Engineer: The site on our target, an ester cyclase from Cyanophyceae, mixes greasy side chains with charges and exposed backbone. An antibody Fv has to cover the grease without stranding the polar groups.

The target sequence is: MSCTENCGIDALRVYHESFFDDFFAAFPDIQIEIVQQVAEGDRVVSYIISHGKHSGSFYGIAPTGRSISTSVIRIDRVQDGKIAEHWSVSDAAGLMQQLQS

The starting design is: VH: DVQLQESGPSLVKPSQTLSLTCSVTGDPVISRQWSWIRKFPGNRLEYMGYVFVFDYYYYNPSLKSRISITRDTSKNQYYLDLNSVTTEDTATYYCANNNPDYWGQGTLVTVSA VL: DIVLTQSPATLSVTPGNSVSLSCRASQSIDPVLHWYQQKSHESPRLLIKYATELESGIPSRFSGSGSGTDFTLSINSVETEDFGMYFCQQIYARTRTFGGGTKLEIK

This is the structural model for those sequences.
């Protein structure tokens, strides 16, 4: 999930940093597998599977020690070699099911 | 299996930039968070930071004005640049994944006039 | 920064005896703590992850325990190959830190 609607660069950057701080605190060993990537113009779409271990508190769930795999599709608009805009969809329900099962 | 190998100068003069390369085999450099860790004389270990894809990175606040960690996907390498070094930066430098459970062999860098 | 205090600084032991090494954290770290062995001129070797999980390929004489702020690495029946430095590391915070080390040496 990301902020894509009417966000300025500063608001988008703040949201992005806060969310990933929480995620990396809970899953400090995240690694990714890029399943598929396509590009058109200045946009890159990436289908990613993230792999990690639940090692810190995440949305009220104490660390379980479980290994997780979760899917993310992200769209990045690249300008001057940098990510200028970002949208994503993730399998939040699947992740929460892995943490609670 | 993932293997890491450091390379770079063993001697750097004060005020210069220390630049090291880590060559990664066994995994694409884009697949993991890759870090630098250094060991000072006297056995003190210091985590320096990591680089990842999608403009994600983290630098130890004690180094943030001096450190840069970057990567080159085509060479499957990542790099450490540490600016304005002093003799206090003399250490053995290790590349490692950010877990870490894969470590390079380490390279001693001496900062001396 | 989260400070990890290891004790003792040096531990002399006769092979065959058992030892315990201590690591204390300045705050609770939700057993997100690793133990490493480092012999002279080698890179660190992961022994125990997440306080209690034995890394693949590590002899079962090594074990870890603890949670919160107090952690212990135990070596049952020390062998001559076990002498060297031992470090704990927390990965709970983004700025990861290491303990000052315990040197395990032959008595």
């Amino acid at each position: 999930m990301s902020c894509t609607e009417n966000c300025g660069i500063d608001a988008l950057r703040v949201y992005h940093e806060s969310f990933f701080d929480d995620f990396f605190a809970a899953f400090p060993d995240i690694q990714i597998e890029i399943v598929q990537q396509v590009a058109e113009g200045d946009r890159v779409v990436s289908y990613i599977i993230s792999h990690g271990k639940h090692s810190g508190s995440f949305y009220g769930i104490a660390p379980t020690g479980r290994s997780i795999s979760t899917s993310v599709i992200r769209i990045d608009r690249v300008q001057d070699g940098k990510i200028a805009e970002h949208w994503s969809v993730s399998d939040a329900a699947g992740l929460m099911q892995q943490l609670q099962s | 299996d993932v293997q890491l190998q450091e390379s770079g100068p063993s001697l750097v003069k004060p005020s210069q930039t220390l630049s090291l390369t880590c060559s990664v085999t066994g995994d694409p450099v884009i697949s993991r968070q890759w870090s630098w860790i250094r060991k000072f004389p006297g056995n003190r270990l210091e985590y320096m930071g990591y680089v990842f894809v999608f403009d994600y990175y983290y630098y130890n606040p004690s180094l943030k004005s001096r450190i840069s960690i970057t990567r080159d996907t085509s060479k499957n390498q990542y790099y450490l640049d540490l600016n304005s070094v002093t003799t206090e930066d003399t250490a053995t430098y290790y590349c490692a994944n950010n877990n870490p459970d894969y470590w390079g062999q380490g390279t001693l860098v001496t900062v001396s006039a | 920064d989260i400070v990890l205090t290891q004790s003792p600084a040096t531990l002399s032991v006769t092979p065959g005896n058992s030892v315990s090494l201590s690591c204390r954290a300045s705050q609770s770290i939700d057993p997100v703590l690793h133990w490493y062995q480092q012999k002279s001129h080698e890179s660190p070797r992961l022994l125990i992850k997440y306080a209690t999980e034995l890394e693949s390929g590590i002899p079962s004489r090594f074990s870890g325990s603890g949670s919160g702020t107090d952690f212990t690495l135990s070596i049952n029946s020390v062998e001559t190959e076990d002498f060297g430095m031992y470090f704990c590391q927390q990965i709970y915070a983004r700025t990861r830190t290491f303990g000052g080390g315990t040197k395990l040496e032959i008595k």

Analyst: All structures and binding outcomes here come from a model; none is a measurement. Numbering runs sequentially along each chain, without an antibody numbering scheme.

Engineer: Do heavy-chain F52->H and light-chain R94->V cost any predicted binding?

Analyst: Yes, a great deal, and no reliable bound structure emerges. The original phenylalanine lies against target F24, I30 and I32, and the arginine forms a salt bridge with target D21. Histidine is more polar and valine uncharged, so either could be responsible.

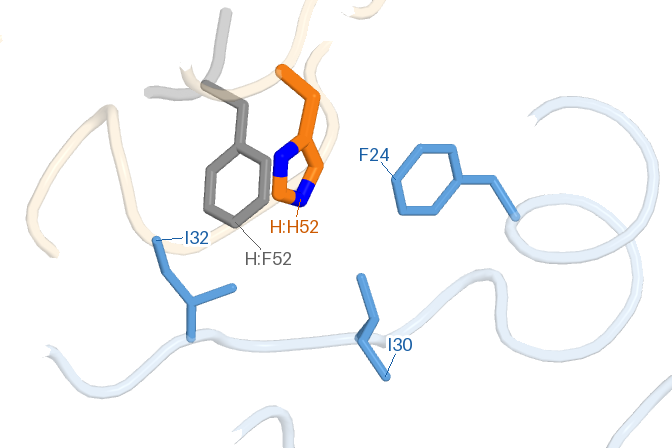
Heavy-chain F52->H beside target F24, I30 and I32, with the old side chain gray, the new one orange and target residues blue. Each close-up shows one of several predicted models, with close polar atoms joined by dashes; the description keeps to bonds found in a majority of the models.

Engineer: With heavy-chain Y50->I and light-chain Y50->M, would predicted binding get stronger?

Analyst: No, it would weaken. The heavy-chain position loses its faint touch on target F24. Methionine still meets target S55 but gives up tyrosine's hydrogen bond there and its contact with target K53. The binder also settles differently, drawing heavy-chain F52 off target I30 and I32.

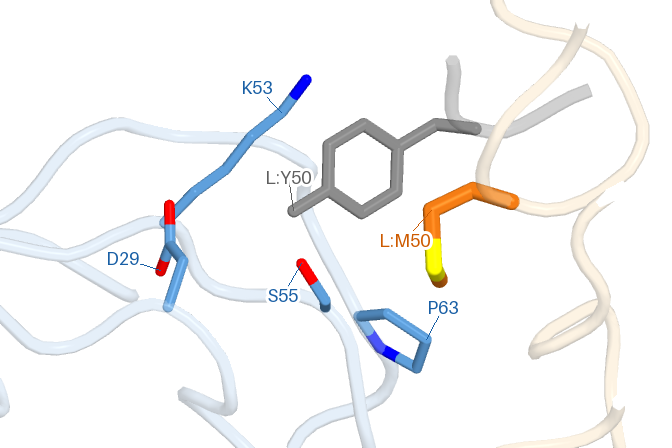
Light-chain Y50->M near target K53 and S55.

Engineer: Do heavy-chain I30->L and Q33->P, with light-chain D30->E and V32->L, impair predicted binding?

Analyst: No, they improve it, and all four enter the running best. Proline trades a hydrogen bond to the target I30 backbone for nonpolar contact with target F24 and I30, plausibly suiting that greasy patch. The longer glutamate leaves target P63 and hydrogen-bonds to the target S57 backbone. Both leucines roughly preserve earlier contacts. No single edit can take the credit.

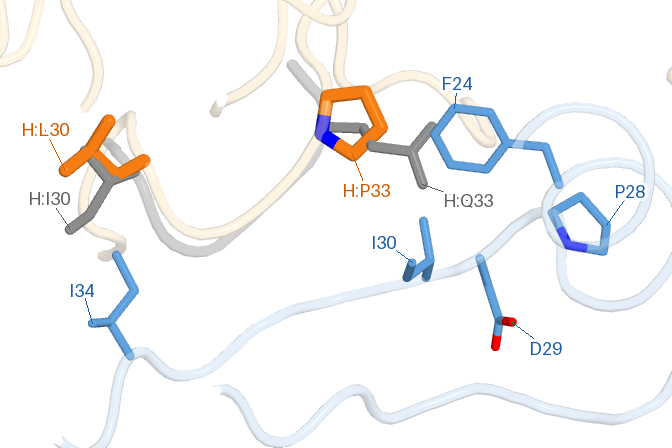
Heavy-chain Q33->P and I30->L near target F24, I30 and I34.

Engineer: Is there a predicted cost to heavy-chain P33->A with light-chain Y50->V?

Analyst: No, binding holds about level, and the running best stands. Alanine keeps target F24 but loses I30; valine keeps target S55 but loses P28 and K53. Smaller nonpolar side chains apparently suffice in this pairing.

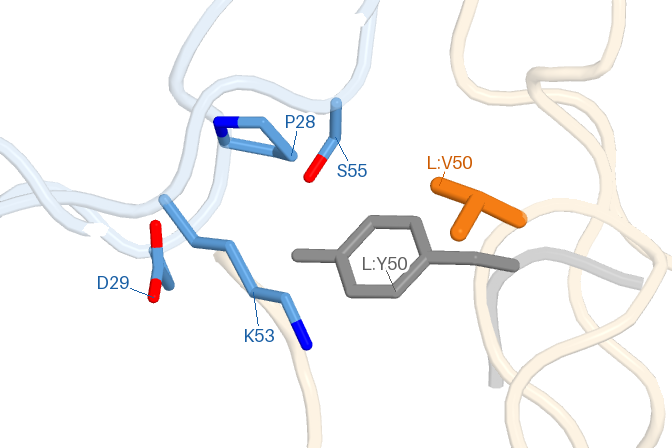
Light-chain Y50->V near target P28, K53 and S55.

Engineer: If the binder carried heavy-chain F54->Y, would modelled binding strengthen?

Analyst: No, it would weaken instead. The ring stays against target I48 and R74 but exchanges target S46 for I83, while heavy-chain D55 loses its contact and backbone hydrogen bond with target I83. Accommodating the hydroxyl may disturb this CDR-H2 loop.

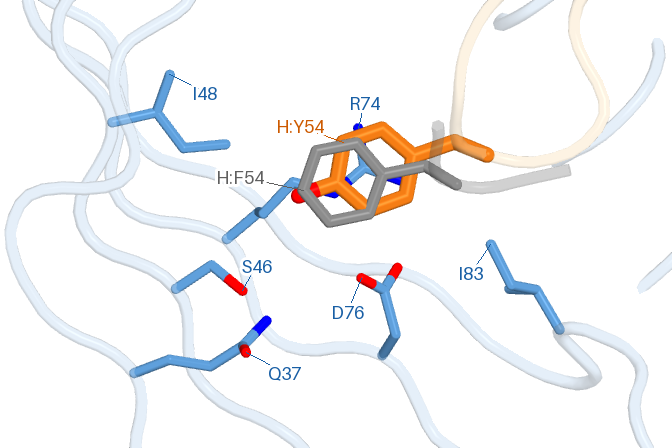
Heavy-chain F54->Y among target S46, I48, R74 and I83.

Engineer: Do heavy-chain S31->N and Y50->I impair computed binding?

Analyst: Yes, severely, leaving no trustworthy placement. In the running best, the serine pairs backbone to backbone with target I32, and the tyrosine rests on target F24. Extra bulk at the first or a missing ring at the second could matter.

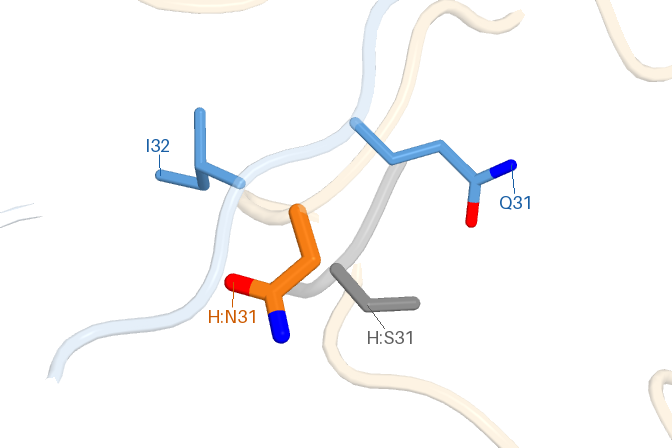
Heavy-chain S31->N beside target Q31 and I32.

Engineer: Do heavy-chain L30->Y, S31->M, F54->G and D55->M cost us predicted binding?

Analyst: Yes, heavily, and the model cannot settle on a complex. Two edits enlarge side chains beside target I32, glycine removes the ring lying against target S46, I48 and R74, and methionine cannot replace aspartate's hydrogen bond to target I83. Their effects are inseparable.

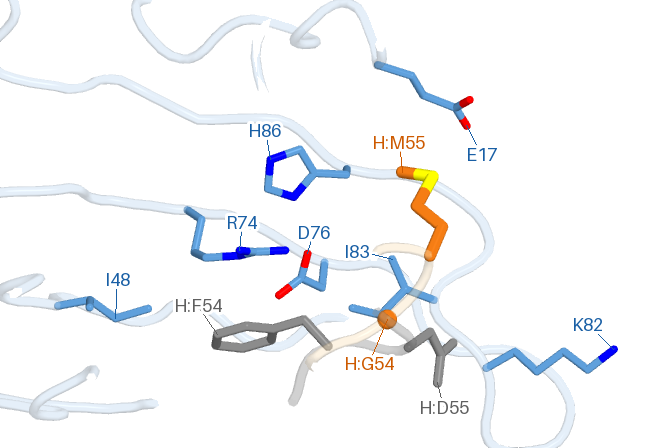
Heavy-chain F54->G and D55->M near target I48, R74 and I83.

Engineer: Would heavy-chain F52->I make predicted binding stronger?

Analyst: No, far weaker, with no dependable bound arrangement. Phenylalanine here contacts target F20 and I32. Isoleucine is also hydrophobic, so the site probably needs the ring's reach and flat shape.

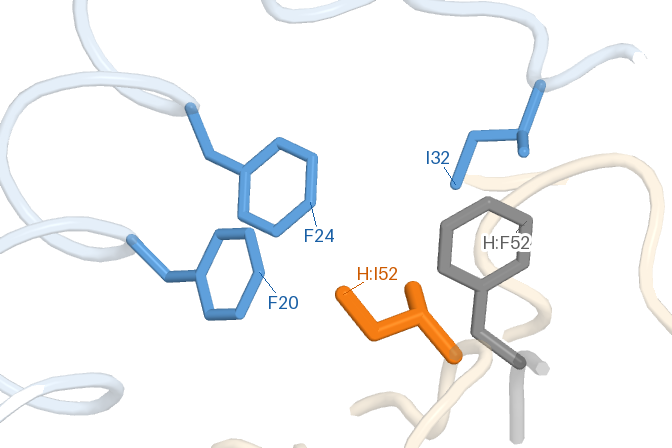
Heavy-chain F52->I near target F20, F24 and I32.

Engineer: Does light-chain E30->N impair modelled binding?

Analyst: No, it stays about the same, and the running best keeps glutamate. The shorter asparagine drops the hydrogen bond to the target S57 backbone and finds no lasting replacement, suggesting that bond contributes little.

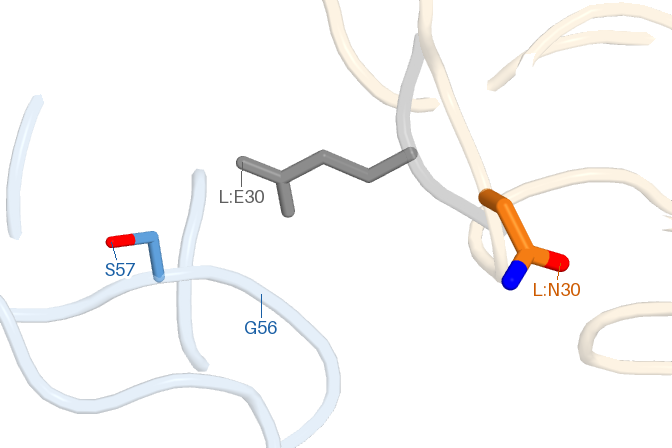
Light-chain E30->N beside target G56 and S57.

Engineer: Does light-chain Y92->K cost anything in predicted binding?

Analyst: No, it gains binding and joins the running best. Tyrosine has no persistent target contact in this CDR-L3 position, and lysine only grazes target A25. The contacts do not explain the gain.

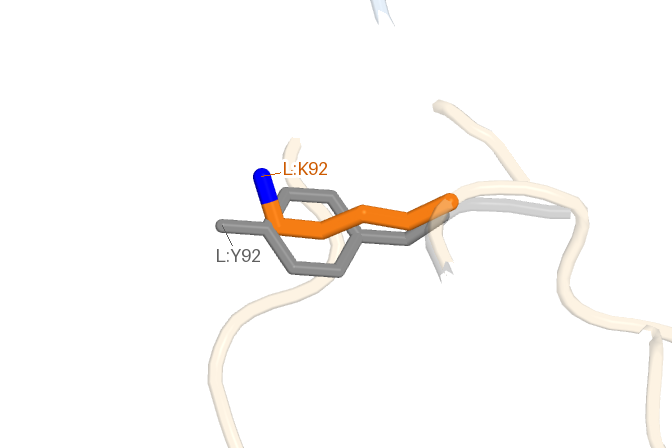
Light-chain Y92->K, with no target residue close enough to draw.

Engineer: With heavy-chain F52->L and F54->E, plus light-chain E30->Y and Y50->T, would computed binding strengthen?

Analyst: No, it would fall sharply, without a credible docking position. The light-chain edits alter contacts with target S57 and S55. The heavy-chain edits remove the rings against target F20 and I48, and one puts a charge in that greasy region. Those are likelier causes, though neither is isolated.

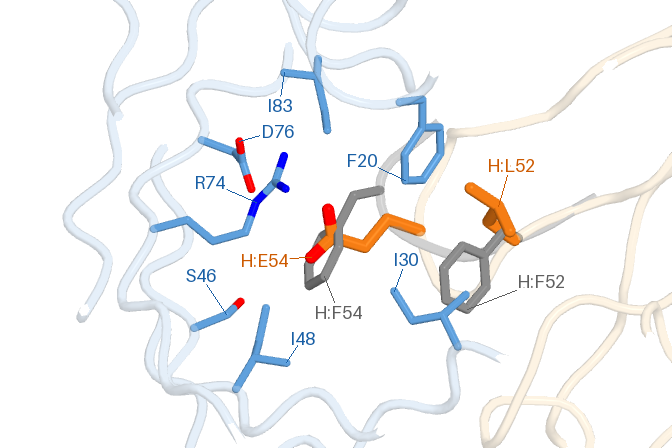
Heavy-chain F54->E and F52->L, laid onto the earlier design's pose, near target F20, I30, I48 and R74.

Engineer: Do heavy-chain L30->D, P33->F and D55->M, with light-chain E30->N, impair predicted binding?

Analyst: Yes, it is impaired. Methionine spreads over target V78, G81, K82 and I83 but forfeits the backbone hydrogen bond. Phenylalanine keeps target F24 and loses I30, aspartate brings charge near target I32 and I34, and asparagine releases target S57. That last edit is neutral alone, so suspicion falls on the heavy-chain group.

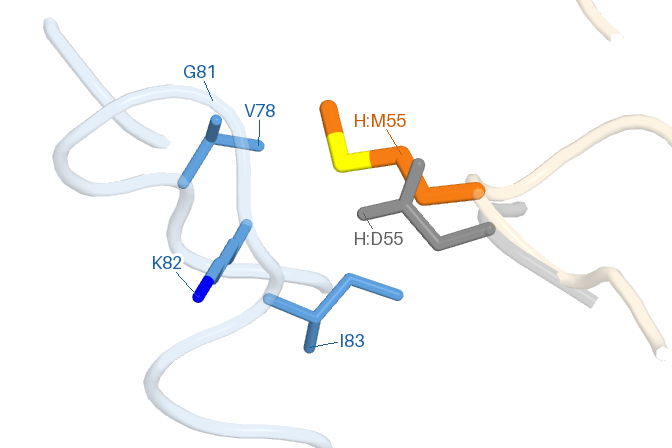
Heavy-chain D55->M against target V78, G81, K82 and I83.

Engineer: Is predicted binding lost with heavy-chain F54->K and N99->H?

Analyst: Yes, much of it, and the placement becomes uncertain. Lysine replaces a ring beside target I48 and R74, where its positive charge could be repelled. Histidine replaces an asparagine that only brushes target D29. Lysine is the likelier culprit, but is not tested alone.

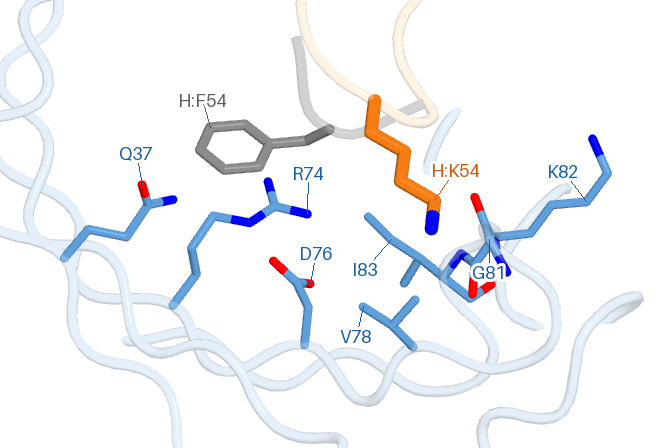
Heavy-chain F54->K, laid onto the earlier design's pose, near target R74, D76 and I83.

Engineer: Would heavy-chain F54->H with light-chain R96->K strengthen modelled binding?

Analyst: No, it would weaken. Histidine keeps target R74 but loses S46 and I48, and lysine gives up arginine's contact with target F24. Keeping a ring and a charge apparently falls short when the packing goes.

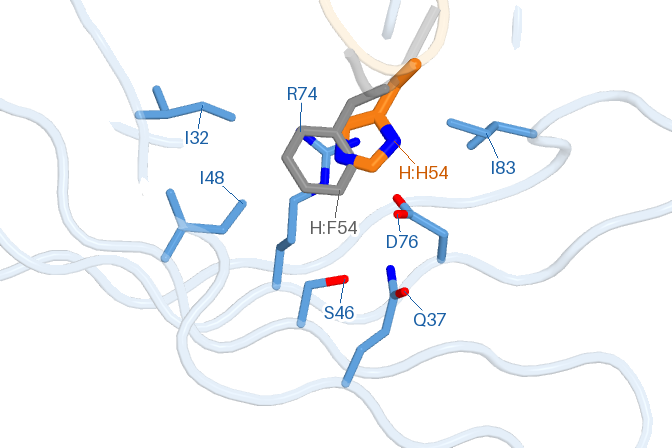
Heavy-chain F54->H near target S46, I48 and R74.

Engineer: Do heavy-chain S31->M and N99->R, with light-chain L32->P and E53->V, impair predicted binding?

Analyst: Yes, greatly. Methionine preserves the backbone pairing with target I32, and arginine, like asparagine, just skims target D29. Proline abandons target S55 and G56, however, and valine removes the salt bridge to target K53. The light-chain losses may explain much of the drop.

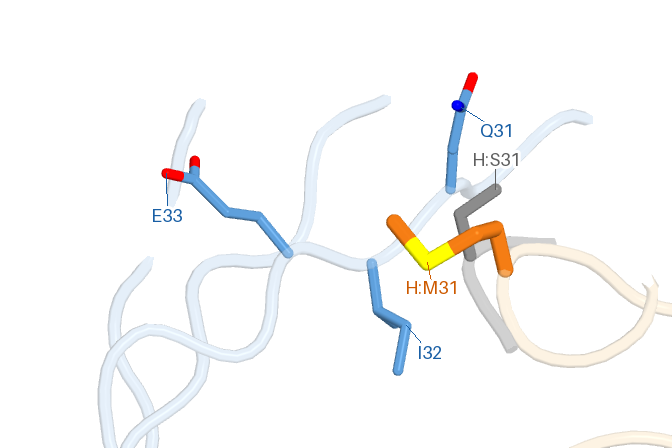
Heavy-chain S31->M beside target Q31, I32 and E33.

Engineer: Do heavy-chain V53->I and light-chain T95->N cost any computed binding?

Analyst: No, binding improves, and both enter the running best. Isoleucine keeps valine's contact with target I32 and also reaches I34. Heavy-chain Y50 gains target F20, and heavy-chain N98 gains hydrogen bonds to the backbone of target P28 and I30. Light-chain position 95 has no regular target contact either way, so fuller hydrophobic packing is a plausible but unisolated cause.

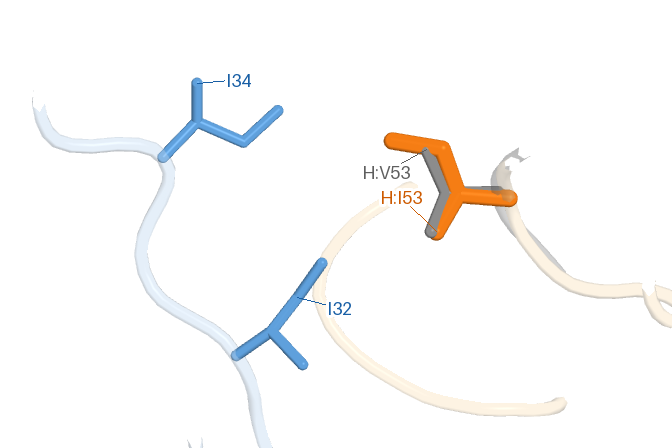
Heavy-chain V53->I against target I32 and I34.

Engineer: If the binder carried heavy-chain S31->N, R32->F, P33->V and N99->Q, would predicted binding get stronger?

Analyst: No, much weaker. Asparagine keeps the backbone pairing with target I32 and even adds a hydrogen bond. But phenylalanine loses arginine's hydrogen bond to target Q31, valine loses target I30, and glutamine moves from target D29 to P28. Heavy-chain N98 also loses its bond to target I30. The new contacts apparently cannot offset this rearrangement.

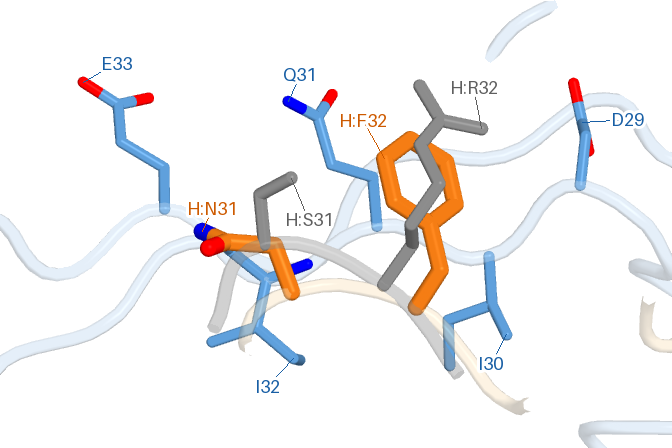
Heavy-chain S31->N and R32->F along target Q31, I32 and E33.

Engineer: Does light-chain L32->Y impair predicted binding?

Analyst: Yes, badly. Leucine lies against target S55 and G56; tyrosine keeps G56, reaches target A25 and hydrogen-bonds to the target S57 backbone. Meanwhile heavy-chain R32 and N98 lose their hydrogen bonds to target Q31, P28 and I30. The larger ring may nudge the whole binder out of position.

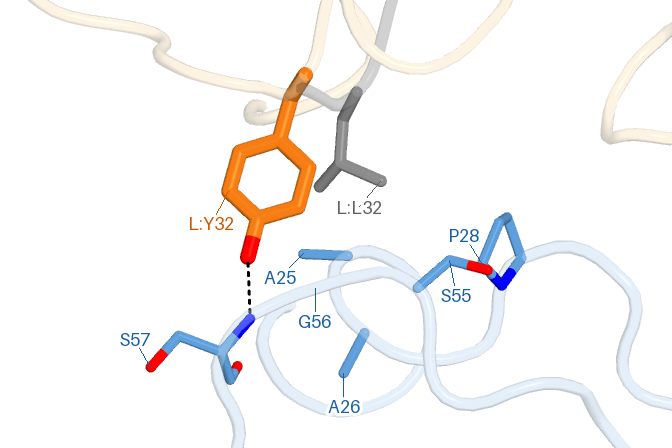
Light-chain L32->Y near target A25, S55, G56 and S57.

Engineer: Which design is best overall?

Analyst: The one carrying heavy-chain I30->L, Q33->P and V53->I, with light-chain D30->E, V32->L, Y92->K and T95->N. It is predicted to bind far better than the start, with a confidently modelled interface.

Its sequence is: VH: DVQLQESGPSLVKPSQTLSLTCSVTGDPVLSRPWSWIRKFPGNRLEYMGYVFIFDYYYYNPSLKSRISITRDTSKNQYYLDLNSVTTEDTATYYCANNNPDYWGQGTLVTVSA VL: DIVLTQSPATLSVTPGNSVSLSCRASQSIEPLLHWYQQKSHESPRLLIKYATELESGIPSRFSGSGSGTDFTLSINSVETEDFGMYFCQQIKARNRTFGGGTKLEIK

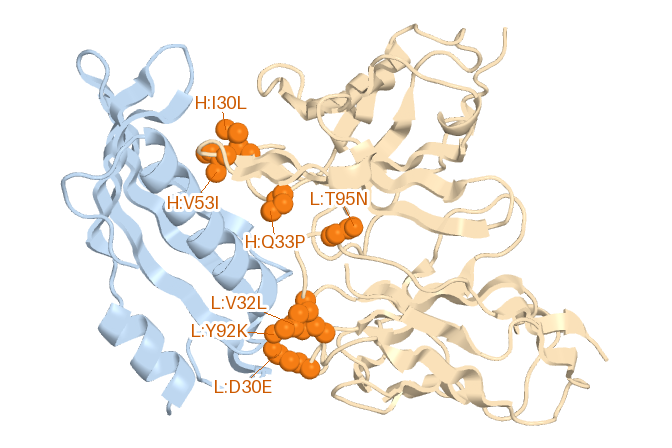
The final complex, with the target pale blue, the binder pale orange and side chains differing from the start as orange spheres.

Engineer: What does this target want from a binder?

Analyst: The predictions favor phenylalanines at heavy-chain 52, against target F20 and I32, and at heavy-chain 54, against target S46, I48 and R74. Around them, they favor heavy-chain Y50 on target F20 and F24, isoleucine at heavy-chain 53, and a compact nonpolar residue at heavy-chain 33.

The favored design surrounds that packing with polar anchors, though these are not tested singly. Heavy-chain S31, D55 and N98 bond to target backbone, heavy-chain R32 bonds to target Q31, and light-chain E53 and R94 pair with target K53 and D21.

At light-chain 32, the predictions favor leucine over bulky tyrosine. Light-chain 92 prefers lysine to tyrosine for unclear reasons, and light-chain 30 accepts glutamate or asparagine. They argue against replacing either central phenylalanine, even conservatively, and against gaining a local contact at the expense of hydrogen bonds elsewhere.